User: The target is a DUF6194 domain-containing protein from Pseudonocardia: MDIASIRQHIVDTHPGTSVLEAHGDLYFVHDPARDLPPERQLPWATIVTSDAHDTASRLDRPGVFRLNLGLPKALFADLWPDDAEHDPTALDVLVPHPVYGPMHWVAVLNPDTTWPAVRDLLAHAHALAERKYANASRRRDGA

The starting design is an 80-residue minibinder: MEKPDKITVTITSTSGSIAELYKELKKLVYELIKNGMDEYDAYNLLMLLAMHASRYEYNGGDITLTFDKDVLDYFDDDDD

Backbone model:
């Protein structure tokens, strides 16, 4: 899967998703009313293409990118029940996010054979974002 | 200070480099964790700061973001 195909899949199959771009990176935010202020535009998935954020995945290699997504806590725990070592530089391997793993984020470089599994995880990440959005909307409207 | 009603962050960078900005943001967040901020909240803050800082032009100027209680409560919605 290339970046354009992953972007198109995310947008086409996850209602309410907005795409924000900065310096070659993509941020996918659940904003169905398109009215969230910047402080509430929390991404549920990202695609990064450089080592500007961190150097853990060696994104300085031509054509290498990292797809990142935030999972529910229980699902994240099911993926890695043990404290095994992970190689965040490996292509087409699902790993805990090297920085945001404590928030239950996962990462994969250039998904290929892993794409069917990653696609299913994206649906879970989007459902989590929808729940957070709905909860926040109830708090704002709680009059 | 477990759950403030509002957090305001101002970042002043003299480098103009995105990589240097992220380095400073990570230092801030790690100090917050060291001083007792919940790790999950601190990493959510880092992600929001990093995303919005990368969307603004920064050439040694200030970036100010304000997170009210609604945003801070949003961080807690992750748990089942």
């Amino acid at each position: 899967m290339d970046i354009a195909s992953i972007r198109q899949h995310i947008v086409d199959t996850h209602p309410g998703t907005s795409v924000l771009e900065a310096h070659g990176d993509l941020y996918f935010v659940h904003d169905p009313a398109r009215d969230l202020p910047p402080e509430r535009q929390l991404p549920w998935a990202t695609i990064v293409t450089s080592d500007a954020h961190d150097t853990a995945s060696r994104l300085d290699r031509p054509g290498v990118f990292r797809l990142n997504l935030g999972l529910p806590k229980a699902l994240f725990a099911d993926l890695w029940p043990d404290d095994a070592e992970h190689d965040p530089t490996a292509l087409d391997v699902l790993v805990p996010h090297p920085v945001y793993g404590p928030m239950h984020w996962v990462a994969v470089l250039n998904p290929d054979t892993t794409w069917p599994a990653v696609r299913d995880l994206l649906a879970h990440a989007h459902a989590l974002a929808e729940r957070k959005y709905a909860n926040a909307s109830r708090r704002r409207d709680g009059a | 200070m477990e759950k403030p009603d509002k957090i305001t962050v101002t970042i002043t960078s003299t480098s103009g480099s995105i990589a240097e900005l992220y380095k400073e943001l990570k230092k801030l967040v790690y100090e917050l964790i060291k001083n007792g901020m919940d790790e999950y909240d601190a990493y959510n803050l880092l992600m929001l700061l990093a995303m919005h800082a990368s969307r603004y032009e920064y050439n040694g100027g200030d970036i100010t973001l304000t997170f009210d209680k609604d945003v801070l409560d949003y961080f807690d919605d992750d748990d089942d």

Where do they meet?

Model: Binder helix 2 lies across a largely hydrophobic patch formed by target L42, P43, Y100, M103 and W105. Helix 1 reaches target H23 and H53, while the acidic helix 3 and tail face target R40, K132 and R139. All structures and outcomes here are model predictions, plausible but untested by experiment.

User: Taking that design as the baseline, what does the binder mutation A50D do?

Model: Predicted binding is about the same, so the baseline stays. In helix 2, alanine makes no lasting contact, whereas aspartate hydrogen-bonds to target H53 and Y100. The cost of partly burying a charge may offset those bonds.

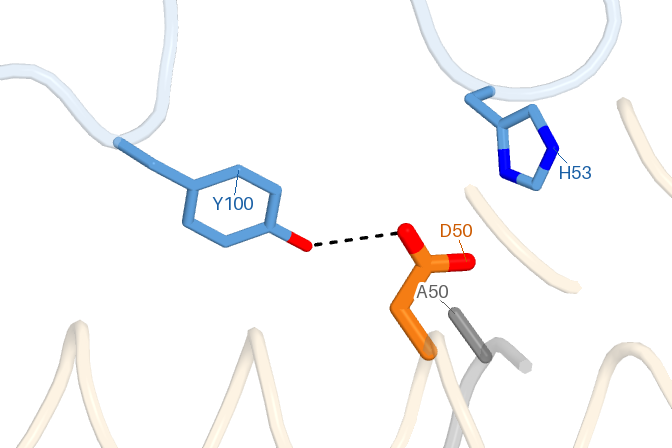
A50D near target H53 and Y100, with the old side chain gray, the new one orange and target residues blue. In every panel, a dashed line is a polar contact in that particular model; the text goes by what most predictions agree on, which may be fewer bonds.

User: What about Y22L, Y40W, M47F and R55S together?

Model: The variant is a comparable predicted binder and is set aside. The first three replacements keep their predecessors' partners, with F47 still on the hydrophobic patch. S55 gives up arginine's contacts with target L20 and Q41.

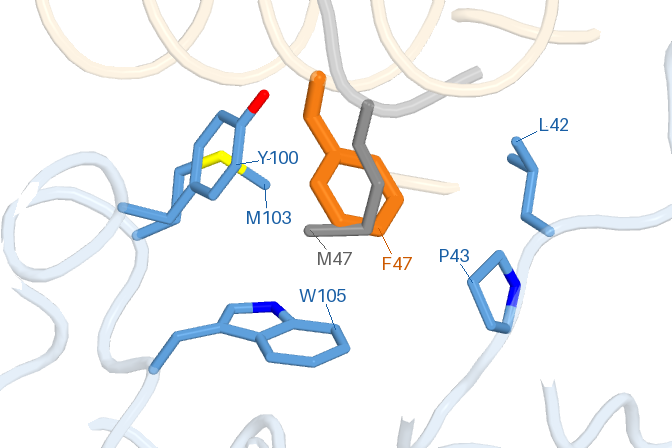
M47F beside target P43, Y100, M103 and W105.

User: And E39D with M47L?

Model: Again predicted binding holds level, and the baseline stands. Neither acid at binder position 39 engages the target consistently. L47 keeps methionine's partners and adds target L42, so this patch seems to accept several greasy side chains.

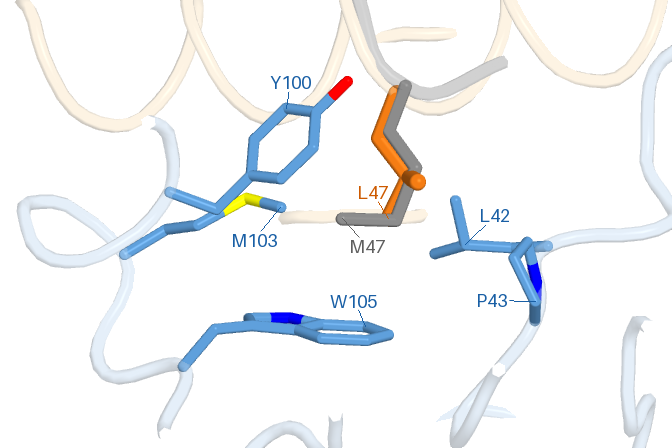
M47L among target L42, P43, Y100, M103 and W105.

User: What happens with V71D?

Model: This is a better predicted binder and becomes the baseline. In helix 3, valine rests against target E39 and R40, while aspartate forms a salt bridge with R40. Binder D68 and D70 lose their bridges to that arginine, suggesting that position 71 is the better place for the charge.

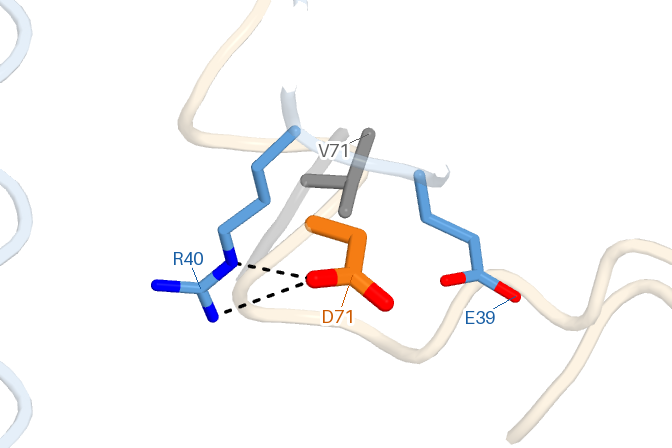
V71D next to target E39 and R40.

User: How do L65E and Y74R fare?

Model: They make a far poorer predicted binder, with no reliable placement on the target, and are dropped. Binder L65, in strand 2, contacts target E39, and Y74, in helix 3, contacts target R40, Y133 and A136. Each mutation could put like charges together, but either might be responsible.

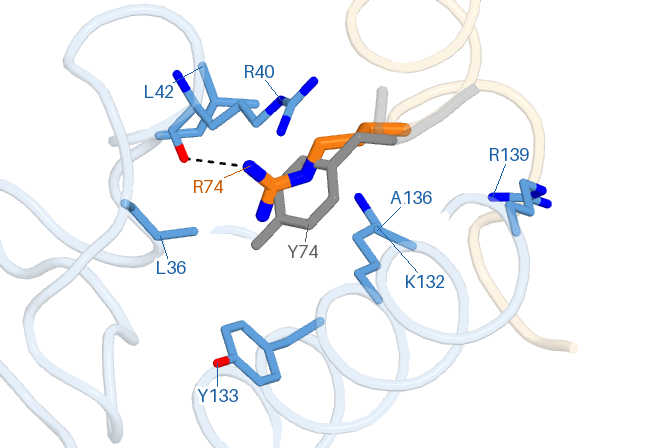
Y74R with target R40, K132, Y133, A136 and R139.

User: What about R55P and D80E?

Model: The result is a poorer predicted binder, so neither is kept. Binder R55 lies against target L20 and A22; proline loses both contacts and may distort helix 2. At the tail's tip, a glancing contact also disappears.

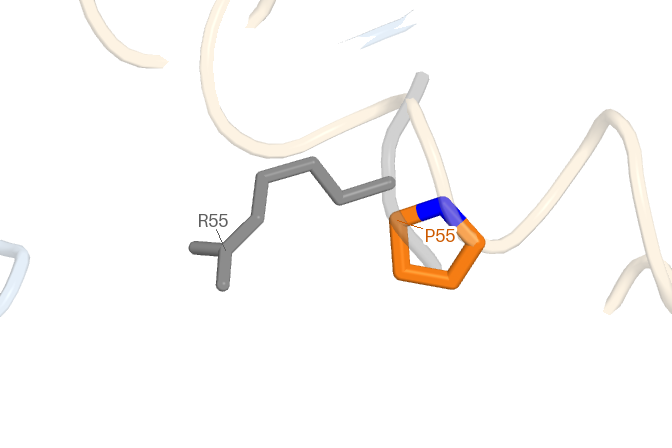
R55P, with the old binder overlaid on the new pose and no target residue near enough to draw.

User: What do L48I and D73E do?

Model: Together they give a better predicted binder, the new baseline. In helix 2, I48 keeps leucine's contact with target L42 but loses Q41. In helix 3, D73 only grazes target R139, whereas the longer E73 forms a salt bridge and a backbone hydrogen bond with it. Their separate contributions are unknown.

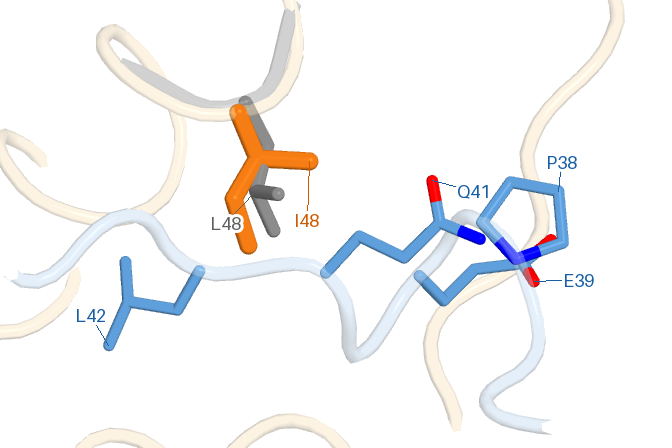
L48I beside target P38, E39, Q41 and L42.

User: Suppose the next step combines A19I, F67N, F75R and D78S.

Model: That is a far poorer predicted binder, with no dependable pose, and it is discarded. In the baseline, binder F67 rests on target E39, D78 pairs with target R131, and F75 bonds through its backbone to target K132. Removing an acid and adding arginine near these basic residues may hurt, as may disturbing the binder's fold.

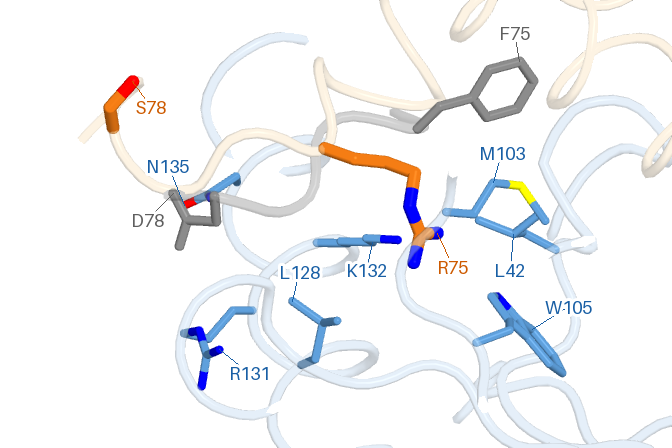
F75R and D78S, overlaid on the baseline pose, near target L42, L128, R131 and K132.

User: And Y43F, H52K, S54A and D71V?

Model: A poorer predicted binder results, and the baseline stays. F43 retains tyrosine's contacts, but K52 loses histidine's hold on target P38 and Q41, and A54 loses hydrogen bonds to target H23 and H53. Restoring V71 removes the bridge to target R40, a likely contributor given the earlier single mutation.

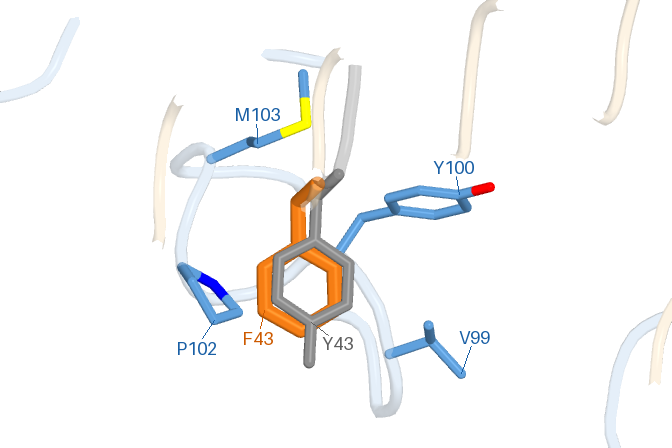
Y43F against target V99, Y100, P102 and M103.

User: What about R55V with Y74D?

Model: Predicted binding barely moves, so neither carries forward. V55 still reaches target L20. D74 trades tyrosine's packing for salt bridges to target R139 and R140, apparently a fair exchange on this basic surface.

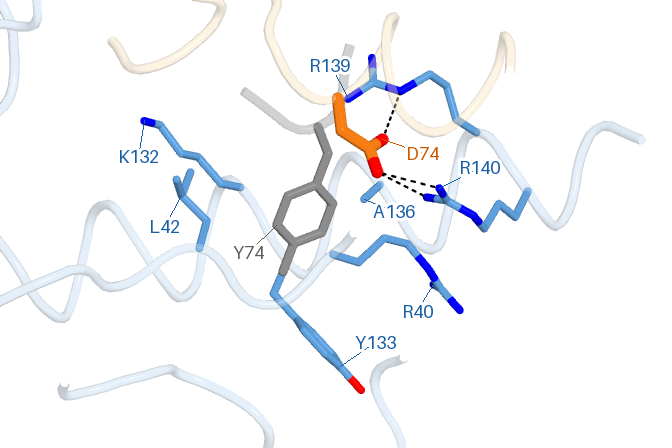
Y74D near target R40, Y133, A136, R139 and R140.

User: What if Y74D comes with Y40D, M51T and T66V?

Model: This set makes a poorer predicted binder and is dropped. D74 forms the same bridges, which points toward the other mutations. D40 loses tyrosine's contacts with target M103, H104 and K132, the shorter T51 no longer reaches target L20, Y27 or Q41, and V66 loses a backbone hydrogen bond to target E39.

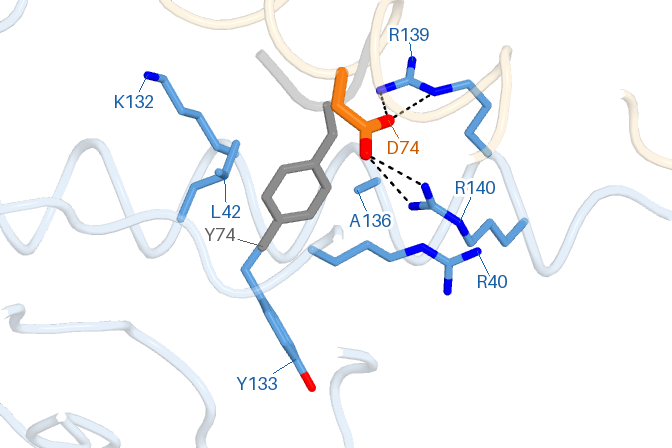
Y74D with target A136, R139 and R140.

User: How about N44H and M47P?

Model: The pair yields a poorer predicted binder, leaving the baseline in place. H44 keeps asparagine's partners, but P47 loses target M103 and W105. Unlike leucine or phenylalanine, proline has little reach and probably strains the middle of helix 2.

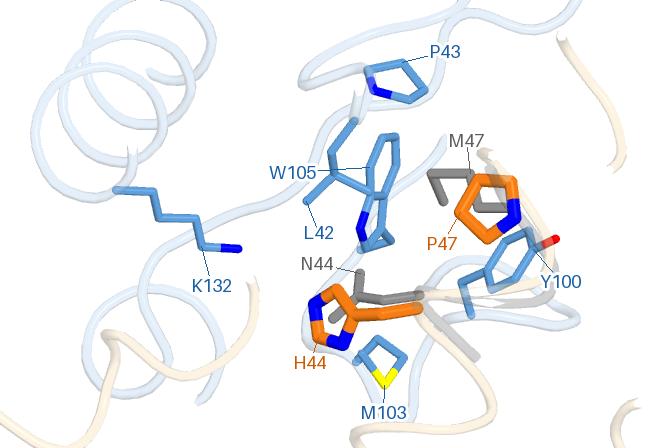
M47P and N44H facing target L42, P43, Y100, M103 and W105.

User: What comes of E39F and E73D?

Model: It is an equivalent predicted binder and is not adopted. Binder F39 touches target P102, as the baseline's glutamate does. D73 keeps the backbone bond to target R139 but loses the salt bridge, so that bridge may be dispensable.

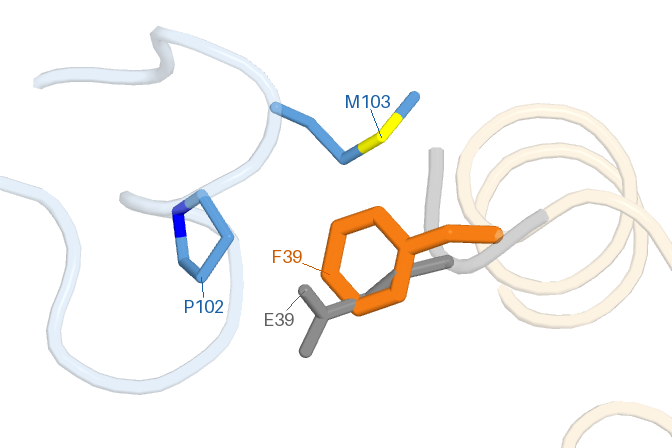
Binder E39F beside target P102 and M103.

User: And N44A with D80N?

Model: These give a better predicted binder and join the baseline. A44 keeps asparagine's contact with target M103, though not L42, while N80 only brushes target R131 and N135. The contacts explain little, but alanine favors helices and avoids placing a polar group on the hydrophobic patch.

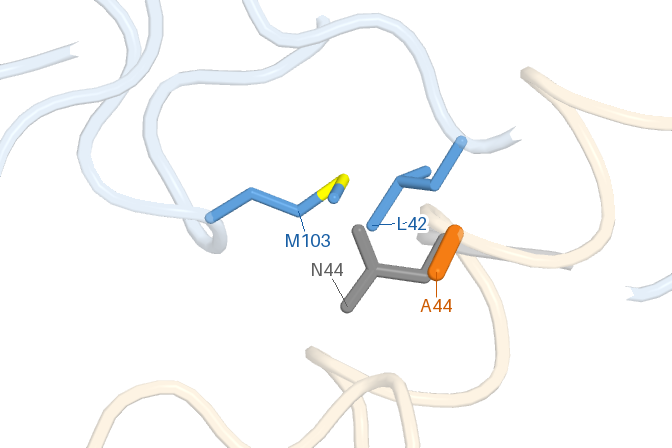
N44A next to target L42 and M103.

User: What does F75E do?

Model: It leaves predicted binding essentially unchanged and is not kept. Here the helix 3 phenylalanine only skims target E39, L42 and K132, and glutamate skims K132 without forming a salt bridge.

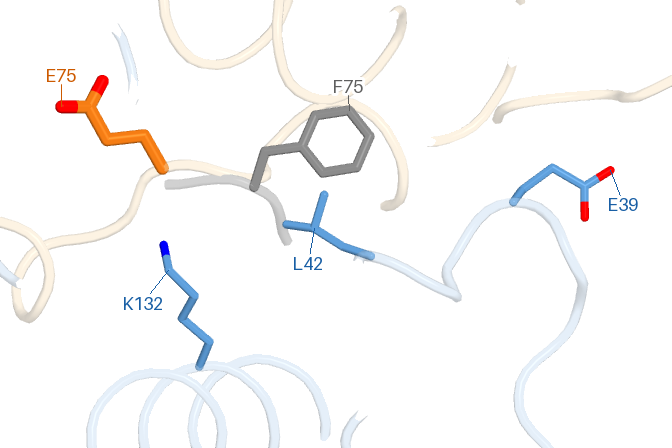
F75E near target E39, L42 and K132.

User: What about I18L, Y22F, S54A and D78K?

Model: The combination is a better predicted binder and takes over as the baseline. In helix 1, L18 stays on target H23, and F22 loses a hydrogen bond to target Y100 but adds A52 to its contact with H53. A54 keeps its backbone bond to target H23. K78 loses contact with target K73, while binder D79 gains a bridge to target R131. No single mutation can be credited.

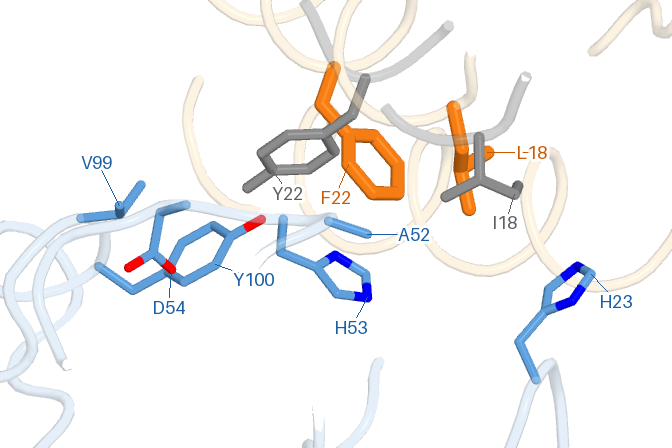
Y22F and I18L with target H23, A52, H53 and Y100.

User: And A50K with Y74D?

Model: This is neither a better nor a poorer predicted binder, so the baseline holds. K50 adds hydrogen bonds to target H53 and Y100, as aspartate does there. D74 exchanges most of tyrosine's broad packing for bridges to target R40, R139 and R140, without net benefit.

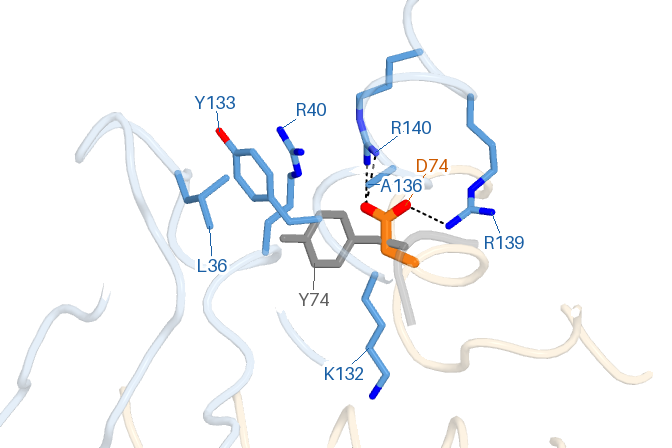
Y74D among target L36, R40, K132, Y133, R139 and R140.

User: What happens with L46V?

Model: Predicted binding is similar, and leucine stays. The shorter valine nearly loses touch with target Y100, suggesting that this helix 2 contact matters little.

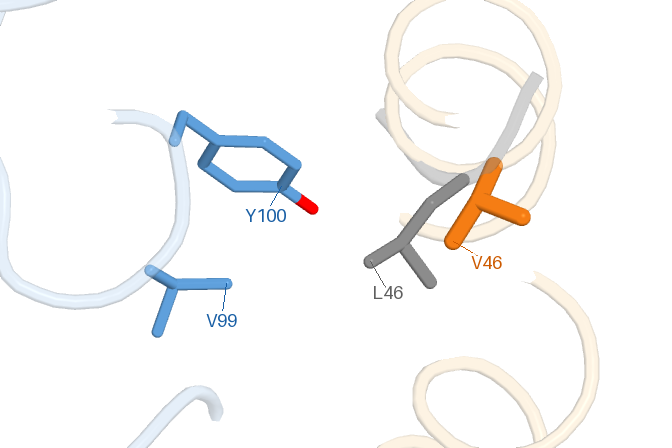
L46V beside target V99 and Y100.

User: Which design is best overall, and what does this target want?

Model: The best carries I18L, Y22F, N44A, L48I, S54A, V71D, D73E, D78K and D80N. It is a far better predicted binder than the start, with a confidently modelled interface.

Its sequence is: MEKPDKITVTITSTSGSLAELFKELKKLVYELIKNGMDEYDAYALLMILAMHAARYEYNGGDITLTFDKDDLEYFDDKDN

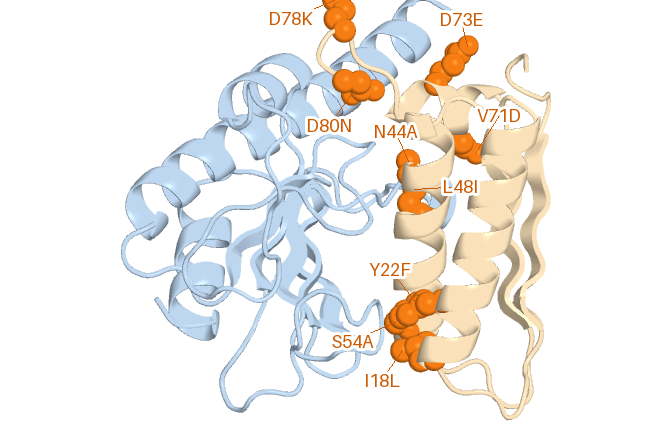
The final complex, with the target pale blue, the binder pale orange and side chains that differ from the start as orange spheres.

The predictions favor an unbroken helix 2 with hydrophobic side chains at binder positions 43, 47, 48 and 51, covering target Y27, L42, P43, Y100, M103 and W105. The best design supports these with an aromatic at 40, a small alanine at 44 and H52 bonded to the backbone of target P38, while binder L18 and F22 meet target H23 and H53.

On the basic side, the clearest preference is aspartate at binder position 71, paired with target R40. Position 74 appears to accept either tyrosine for packing or aspartate for salt bridges. Extra hydrogen bonds from position 50 bring no evident gain.

The predictions argue against proline in helix 2, arginine at 74 or 75, polar replacements for L65 or F67, and shrinking Y40 or M51. Each of these warnings comes from combined mutations, so the individual blame remains an inference.